Talking through an antibody interface, one replacement at a time

The target is a maleylpyruvate isomerase N-terminal domain-containing protein from Actinomycetes, possibly one domain of the full sequence: MMIFGPAIDTRPLFPRERRALLDLLGSLDPRDWARPTVCPGWNVHDVVGHVLNDYLRRLSGSRDGHGGAIFVGDETLPAYLARTNEEFVRAIRQCSPQVMIELLAHLGPKLDAL

The starting binder is an antibody with a heavy chain (HC) and a light chain (LC), each numbered sequentially from its first residue: VH: DVQLQESGPSLVKPSQTLSLTCSVTGDSIITGFWSWIRKFPGNRLEYMGFVSLSGKTEYNPSLKSRISITRDTSKNQYYLDLNSVTTEDTATYYCANLRQFYWGQGTLVTVSA VL: DIVLTQSPATLSVTPGNSVSLSCRASQSVEHRLHWYQQKSHESPRLLIKYADYLESGIPSRFSGSGSGTDFTLSINSVETEDFGMYFCQQLYGNLATFGGGTKLEIK

Co-folded model of the target and the binder:
């Protein structure tokens, strides 16, 4: 299934859904993290990395007022989001599943307080 | 460097509750599946149950009516309560995380009158 | 309940010889089978995870193979420090089970 650009609801998960997600993620073995998803080019690890990026952007931008990555050239908003999302996903591939789980668990309550 | 350390009594009388503490350092217990395992005389290992990241528990059916596993995330500890013990509960008890492969050193608990 | 059956119960071996230990599961556990060594009065030591991944710091004379229901731990050229108990352990679902163990002892 294709996920289309800025029409996606980016609100954070409710606490109950996050707890269920964390239990699911904590139960996965190494092969599960490498499985493809409906998001082309992104495996399970990449999708979780994207969720983590959303947590970071909401706290950094909405809570802290920090400016994000700059637009390059004549980049449209959809192109900007596609580029910056892909850049983060590629960068976070060096991060272990366990560290990503820890960050989601730590940051999740902070999002609830927004 | 993650360490798990069991603590509690080494001797418990029949019919009492066996209570053990696992203290975890080097990692937060909100991020894993934390379990209890015991080794009987004769080297048989038995998985007793776990508490998950969300605080959900699941127990070995053979112990279901007698076992409780709880945690205190502020102390980074989790606990075993085993009710109505008999001499057949004499074993070395381990706290462990079998998904990240962490083990405590084990503590021998003897159930004797 | 997934039963793990280990064989043989005891293996007597002269150091330098090679051995294979068997673990059979009552139903498929895919690759979610792990091997441990346990010496007297010590915690279990992970040797092989997910059937065939050698744990960091474990000598390369240890290897694992198999999937589904039949698993083998191999030790090439047994050394004196290798004597002790060996267990397989599965975690296919939420509750683990362990094999009965194989005792490796000096001949």
């Amino acid at each position: 299934m294709m996920i289309f650009g800025p029409a996606i609801d980016t609100r954070p998960l409710f606490p109950r859904e996050r707890r269920a997600l964390l239990d699911l993620l904590g139960s996965l073995d190494p092969r599960d993290w490498a499985r493809p998803t409906v998001c082309p080019g992104w495996n399970v690890h990449d999708v979780v990395g994207h969720v983590l990026n959303d947590y970071l952007r909401r706290l950094s931008g909405s809570r802290d007022g920090h400016g994000g990555a700059i637009f390059v050239g004549d980049e449209t908003l959809p192109a900007y989001l596609a580029r910056t999302n892909e850049e983060f996903v590629r960068a976070i591939r060096q991060c272990s599943p366990q560290v990503m789980i820890e960050l989601l668990a730590h940051l999740g309550p902070k999002l609830d307080a927004l | 460097d993650v360490q798990l350390q069991e603590s509690g009594p080494s001797l418990v009388k029949p019919s009492q509750t066996l209570s053990l503490t696992c203290s975890v350092t080097g990692d937060s217990i909100i991020t894993g599946f934390w379990s209890w395992i015991r080794k009987f005389p004769g080297n048989r290992l038995e998985y007793m149950g776990f508490v998950s990241l969300s605080g959900k528990t699941e127990y070995n059916p053979s112990l279901k009516s007698r076992i409780s596993i709880t945690r205190d995330t502020s102390k980074n500890q989790y606990y075993l309560d085993l009710n109505s013990v008999t001499t057949e509960d004499t074993a070395t008890y381990y706290c462990a995380n079998l998904r990240q492969f962490y083990w405590g050193q084990g503590t021998l608990v003897t159930v004797s009158a | 309940d997934i039963v793990l059956t280990q064989s043989p119960a005891t293996l007597s071996v002269t150091p330098g010889n090679s051995v294979s230990l068997s673990c059979r599961a009552s139903q498929s556990v895919e690759h979610r089978l792990h091997w441990y060594q346990q010496k007297s009065h010590e915690s279990p030591r992970l040797l092989i995870k997910y059937a065939d991944y050698l744990e960091s710091g474990i000598p390369s004379r240890f290897s694992g193979s198999g999937s589904g229901t039949d698993f083998t731990l191999s030790i090439n050229s047994v050394e004196t420090e290798d004597f002790g108990m060996y267990f397989c352990q599965q975690l296919y679902g939420n509750l683990a089970t362990f094999g009965g163990g194989t005792k490796l002892e000096i001949k």

Every structure and every verdict on binding in this talk is computed; none of it has been measured.

The first design carries two replacements, HC F33→V and LC R32→L. Within the binder, the paired change is predicted to decrease its affinity for the target, and by a large margin, so the starting design stays the incumbent. HC F33, in the first heavy-chain loop, rests against target residues D23 and G26. LC R32, in the first light-chain loop, forms salt bridges with target D29 and D32. The model offers no trustworthy placement for the variant, so we can't read its new contacts. Leucine has no charge to offer two acids, which probably hurts, but the valine came along too and the blame can't be divided.

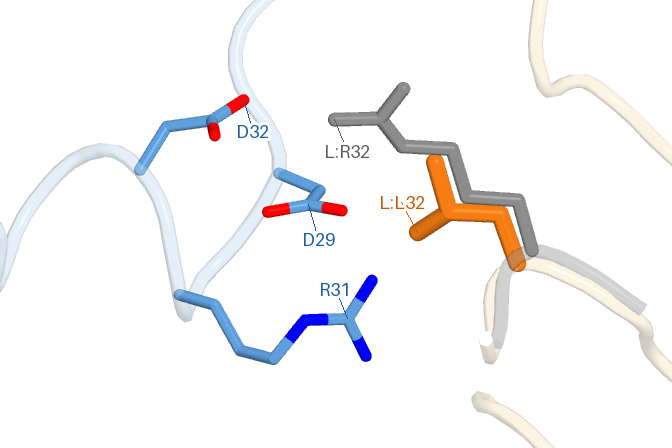
LC R32→L laid onto the earlier design's pose, near target residues D29, R31 and D32, with the old side chain in gray, the new one in orange and the target in blue. Dashes in these pictures mark polar contacts in a single prediction; only those that persist from model to model count as bonds in the text.

Next, the same light-chain position gets a different residue: LC R32→K. Binding after this replacement is predicted to be better than that of the incumbent, so lysine is carried forward. K32 keeps a salt bridge with target D32 and now lies against D29 instead of pairing with it. Over on the heavy chain, L53 trades a backbone hydrogen bond to target D23 for side-chain packing on it. The likely lesson is that a positive charge belongs beside these acids. Why lysine should outdo arginine, the contacts don't say.

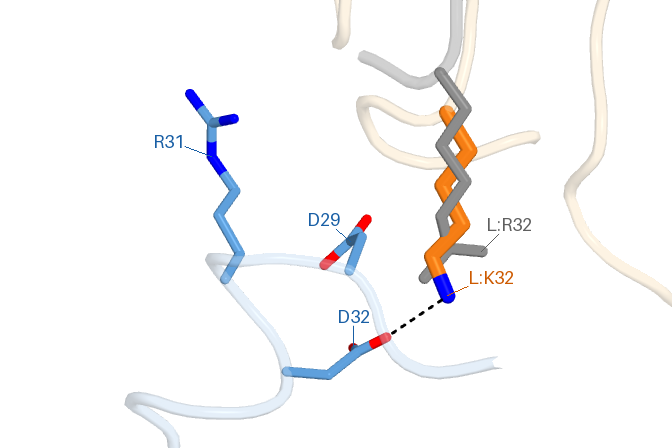
LC R32→K beside target residues D29, R31 and D32.

Now a design with two heavy-chain replacements, F33→Y and Q100→K. Together they are predicted to boost affinity for the target, and both are kept. Y33 holds the packing on target D23, G26 and S27, and its side chain adds a hydrogen bond to the backbone of D23. K100, in the third heavy-chain loop, forms a hydrogen bond with target Q98, where glutamine made only a passing contact. HC D27 also gains a hydrogen bond to Q98. Tyrosine is essentially phenylalanine plus a hydroxyl, so the extra polar contact plausibly helps, though we can't separate its share from lysine's.

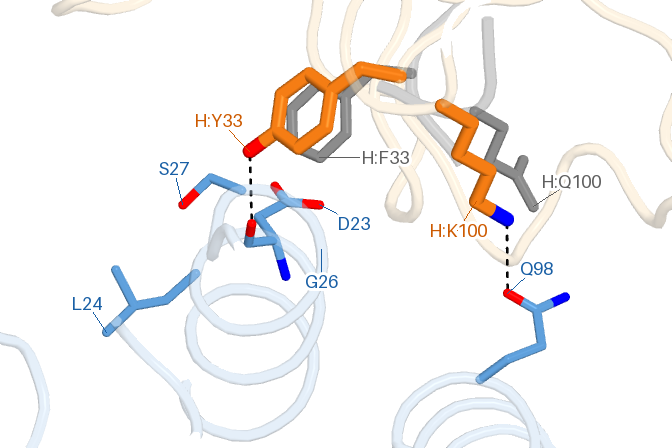
HC F33→Y and HC Q100→K, with target residues D23, L24, G26, S27 and Q98.

On to the second heavy-chain loop, and HC K56→S. Now, when it comes to this one, predicted binding stays about where it was, and the incumbent stands. The lysine had only a slight contact with target D23. Serine makes a hydrogen bond to that same aspartate, but HC L53 loses its backbone hydrogen bond to it. One bond gained and one lost may simply cancel out.

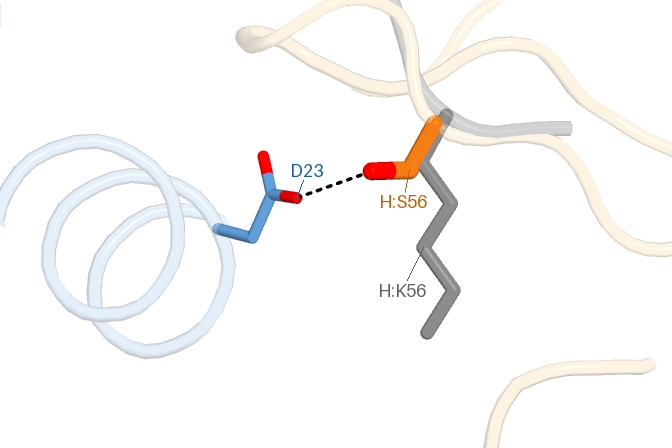
HC K56→S next to target residue D23.

The next design makes three replacements at once: HC T31→S, HC S54→D and LC Y50→E. The trio is predicted to make binding much weaker, and it is set aside. In the incumbent, HC T31 bonds to target Q98 and packs on E102, HC S54 contacts R19 and hydrogen-bonds to D23, and LC Y50 lies on D29 and P30. No reliable pose comes back for the variant. Two of the newcomers are acids placed near target aspartates, so charge repulsion is a fair suspicion, but no single replacement can be held responsible.

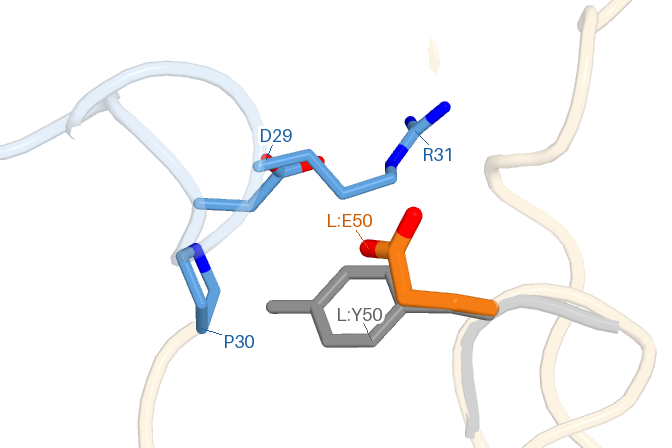
LC Y50→E laid onto the earlier design's pose, near target residues D29, P30 and R31.

Here LC Y50, in the second light-chain loop, changes by itself, to lysine. After Y50→K, affinity for the target is predicted to be much lower, so the tyrosine remains. Its packing on target D29 and P30 shrinks to a faint touch, and the neighboring LC K32 loses its salt bridges with D29 and D32. Lysine has no aromatic ring to lay on this surface, and that is probably part of the cost.

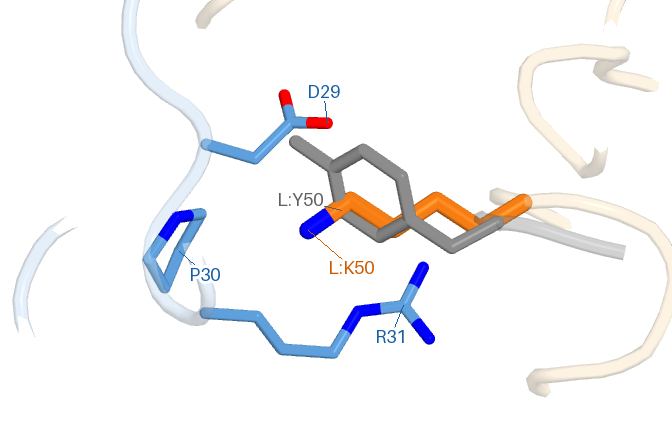
LC Y50→K, with target residues D29, P30 and R31.

Back on the heavy chain, we take Y33→F together with R99→H. Within the binder, this pair of changes is predicted to decrease its affinity for the target, and the incumbent holds. F33 keeps its packing on target D23, G26 and S27 but gives up the hydrogen bond to the D23 backbone. H99, in the third loop, still packs on S27 but loses the bond that arginine made to the S27 backbone. HC D27 also loses its bond to Q98. Fewer polar contacts probably explain the drop, with the two replacements sharing it in unknown proportion.

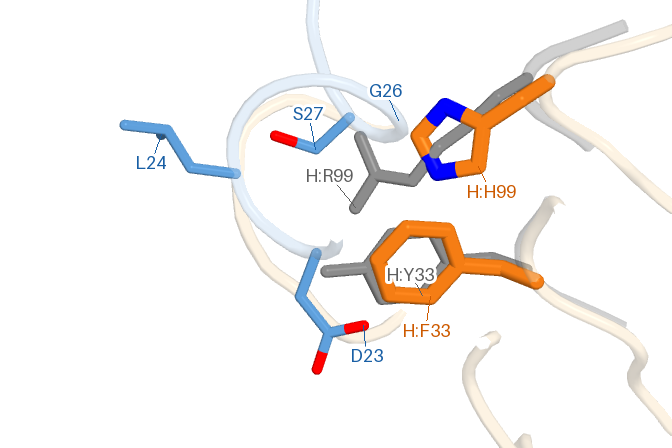
HC Y33→F and HC R99→H around target residues D23, L24, G26 and S27.

Next come HC T31→N and LC L95→I. Binding after these two is predicted to be on par with that of the incumbent, which therefore stays. N31 still packs on target E102, and now hydrogen-bonds to it rather than to Q98. HC D27 and HC K100 both lose their bonds to Q98. LC position 95 has no lasting contact with the target before or after. With those losses one might expect a decline, and the contacts don't explain why none is predicted.

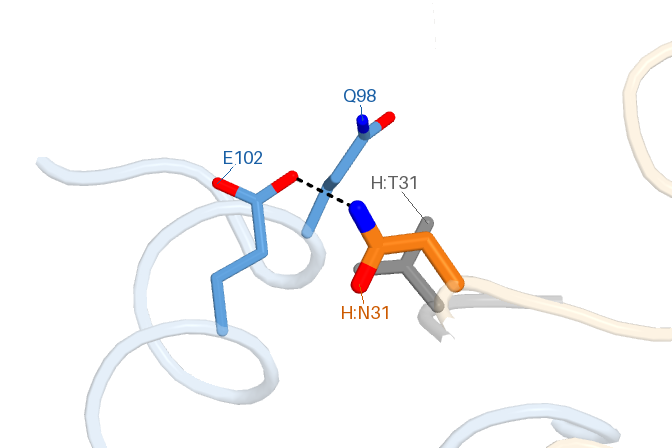
HC T31→N, with target residues Q98 and E102.

Now a single replacement in the second heavy-chain loop, HC L53→Y. The mutation is predicted to compromise affinity for the target, so leucine stays. Y53 keeps the backbone hydrogen bond to target D23 and the packing on L22, leaves G26, and reaches R19 and A105. Meanwhile HC T31 and HC K100 both lose their hydrogen bonds to Q98. More surface is touched, yet the prediction falls; perhaps the larger side chain disturbs its neighbors.

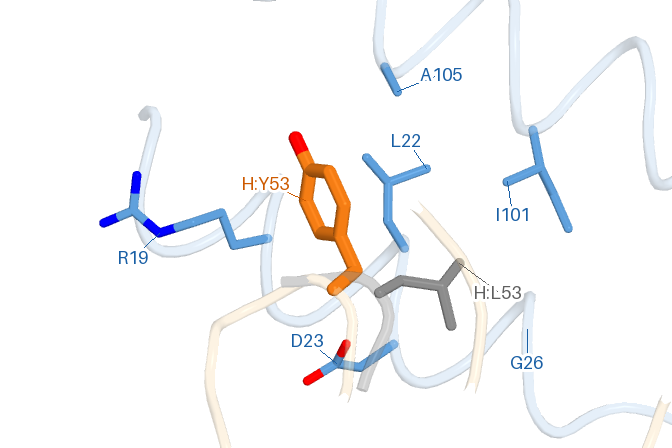
HC L53→Y, with target residues R19, L22, D23, G26, I101 and A105.

Three heavy-chain replacements follow: I30→R, Y33→R and S52→Y. Now, when it comes to this set, binding to the target is predicted to get much worse, and nothing is carried forward. I30 made only a light contact with target A105, while Y33 packs on D23, G26 and S27, and S52 hydrogen-bonds to D23. The variant's pose can't be trusted. Tyrosine is far bulkier than the serine it replaces at 52, which may be a problem, but the three effects stay tangled.

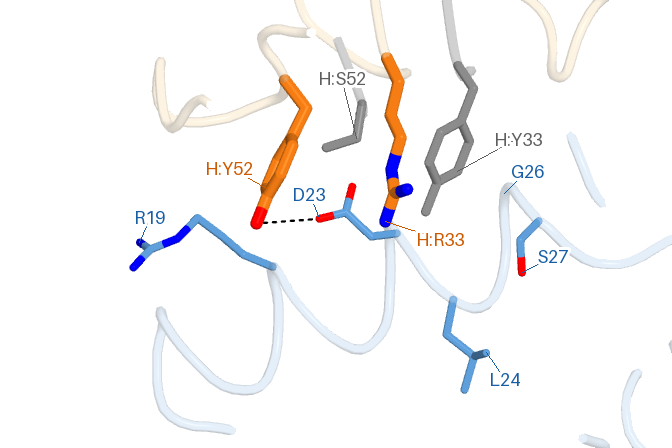
HC Y33→R and HC S52→Y, with target residues R19, D23, L24, G26 and S27.

HC S54→Y stands alone in the next design. It is predicted to make binding much weaker, and serine is retained. S54 sits in the second heavy-chain loop, packing on target R19 and hydrogen-bonding to D23 through both its backbone and its side chain. With tyrosine the model finds no dependable arrangement. The simplest inference is size: there seems to be little room for a large ring here.

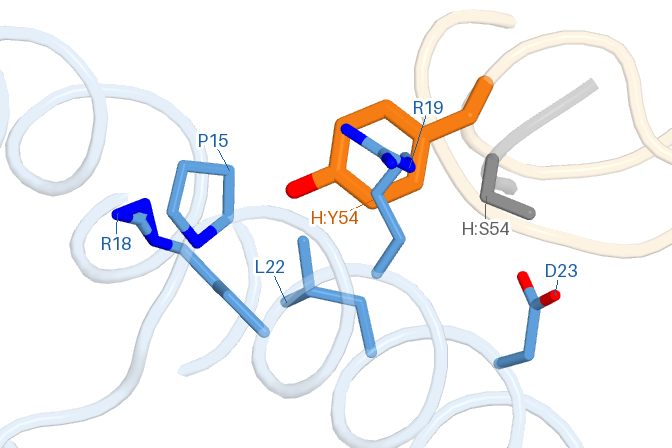
HC S54→Y laid onto the earlier design's pose, near target residues P15, R18, R19, L22 and D23.

We return to the first heavy-chain loop with T31→S and Y33→M. After this pair, affinity for the target is predicted to be much lower, and the incumbent is unchanged. Neither new residue keeps a stable contact with the target. Gone are the threonine's bond to Q98 and packing on E102, along with everything Y33 did at D23, G26 and S27. HC R99 picks up a bond to the D23 backbone, evidently too little to compensate. Methionine has neither ring nor hydroxyl, a likely handicap, though serine changed alongside it.

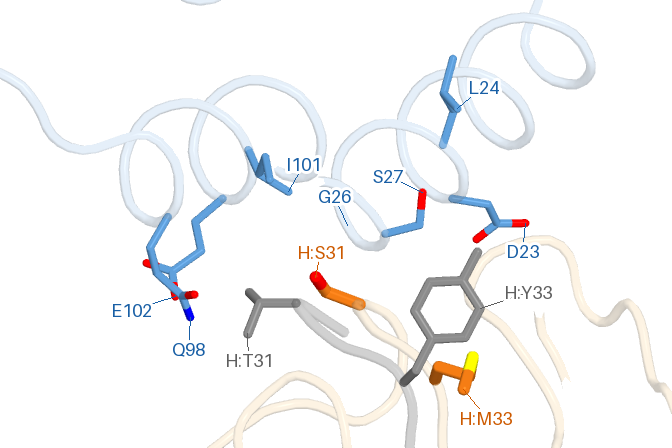
HC Y33→M and HC T31→S, with target residues D23, L24, G26, S27, Q98, I101 and E102.

Another heavy-chain trio: T31→L, Y33→E and S54→Y. Within the binder, these changes are predicted to decrease its affinity for the target, again by a lot, so all three originals stay. The positions are familiar: T31 at Q98 and E102, Y33 at D23, G26 and S27, S54 at R19 and D23. No credible pose emerges. Tyrosine at 54 did just as poorly alone, so it may well account for much of this; the leucine and glutamate can't be judged separately.

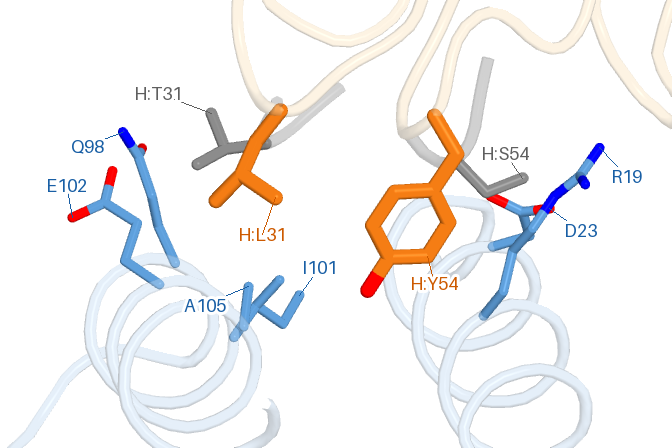
HC T31→L and HC S54→Y, with target residues R19, D23, Q98, I101, E102 and A105.

Position 54 appears once more, in HC S54→K with HC R99→Y. Binding after these replacements is predicted to be far worse than that of the incumbent, which keeps its serine and arginine. S54 contacts target R19 and D23, while R99 packs on S27 and hydrogen-bonds to its backbone. The modelled pose is again unreliable. Lysine is bigger than serine and brings positive charge toward R19, so it may fit badly, but the loss of R99 could matter as much.

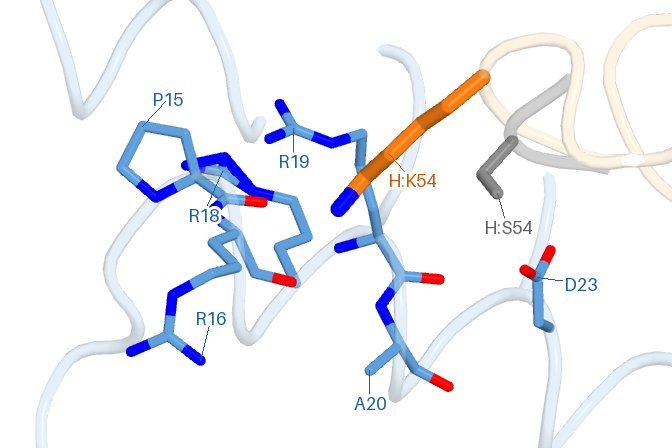
HC S54→K laid onto the earlier design's pose, near target residues P15, R16, R18, R19, A20 and D23.

The next design combines HC I30→T, LC L91→Q and LC N94→L. The combination is predicted to boost affinity for the target, and all three replacements are adopted. Yet T30 and Q91 make no lasting contact with the target, and L94 only grazes S27. Elsewhere, HC T31 loses its bond to Q98, and HC L53 swaps its backbone bond to D23 and its packing on G26 for packing on D23. LC E30 comes close to D32, acid near acid. None of this accounts for the gain, so it's best left unexplained.

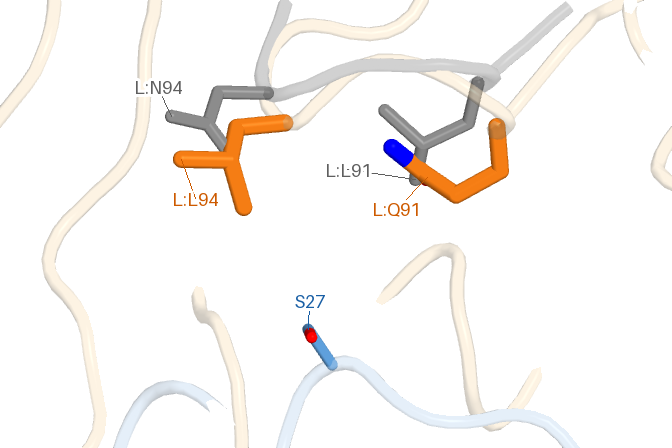
LC N94→L and LC L91→Q, with target residue S27.

That last design is the overall best, predicted to bind far better than the start. It carries HC I30→T, F33→Y and Q100→K, and LC R32→K, L91→Q and N94→L: VH: DVQLQESGPSLVKPSQTLSLTCSVTGDSITTGYWSWIRKFPGNRLEYMGFVSLSGKTEYNPSLKSRISITRDTSKNQYYLDLNSVTTEDTATYYCANLRKFYWGQGTLVTVSA VL: DIVLTQSPATLSVTPGNSVSLSCRASQSVEHKLHWYQQKSHESPRLLIKYADYLESGIPSRFSGSGSGTDFTLSINSVETEDFGMYFCQQQYGLLATFGGGTKLEIK

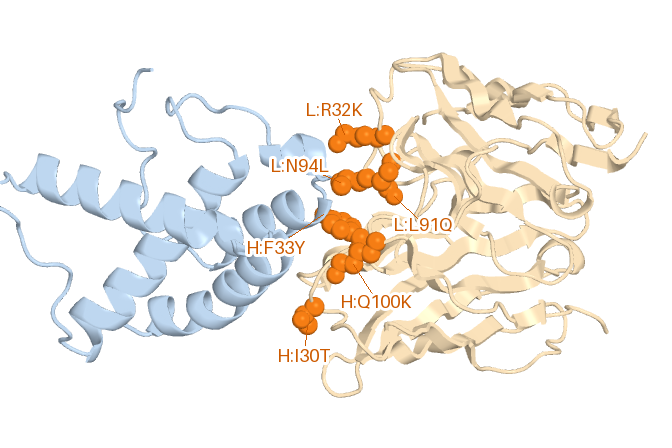
The whole final complex, with the target in pale blue, the binder in pale orange, and the side chains that differ from the start as orange spheres.

So what does this target want from a binder? The predictions favor a positive side chain at LC 32, facing D29 and D32, with lysine ahead of arginine. At LC 50 they favor tyrosine on D29 and P30; lysine alone is heavily penalized, and glutamate fails in company. HC 54 wants to stay serine beside R19 and D23: tyrosine fails alone, and aspartate and lysine fail in combinations. HC 53 prefers leucine to tyrosine.

Other lessons are less certain, because edits came together. HC 33 appears to want tyrosine, whose ring and hydroxyl both find contacts around D23, G26 and S27. Arginine at HC 99 and serine at HC 52 look worth keeping, and lysine at HC 100 is promising for its bond to Q98. HC 31 seems to accept threonine or asparagine, while HC 56 tolerates serine in place of lysine. Above all, the predictions advise against bulk at HC 54 and against giving up the positive charge at LC 32 or the aromatic ring at LC 50.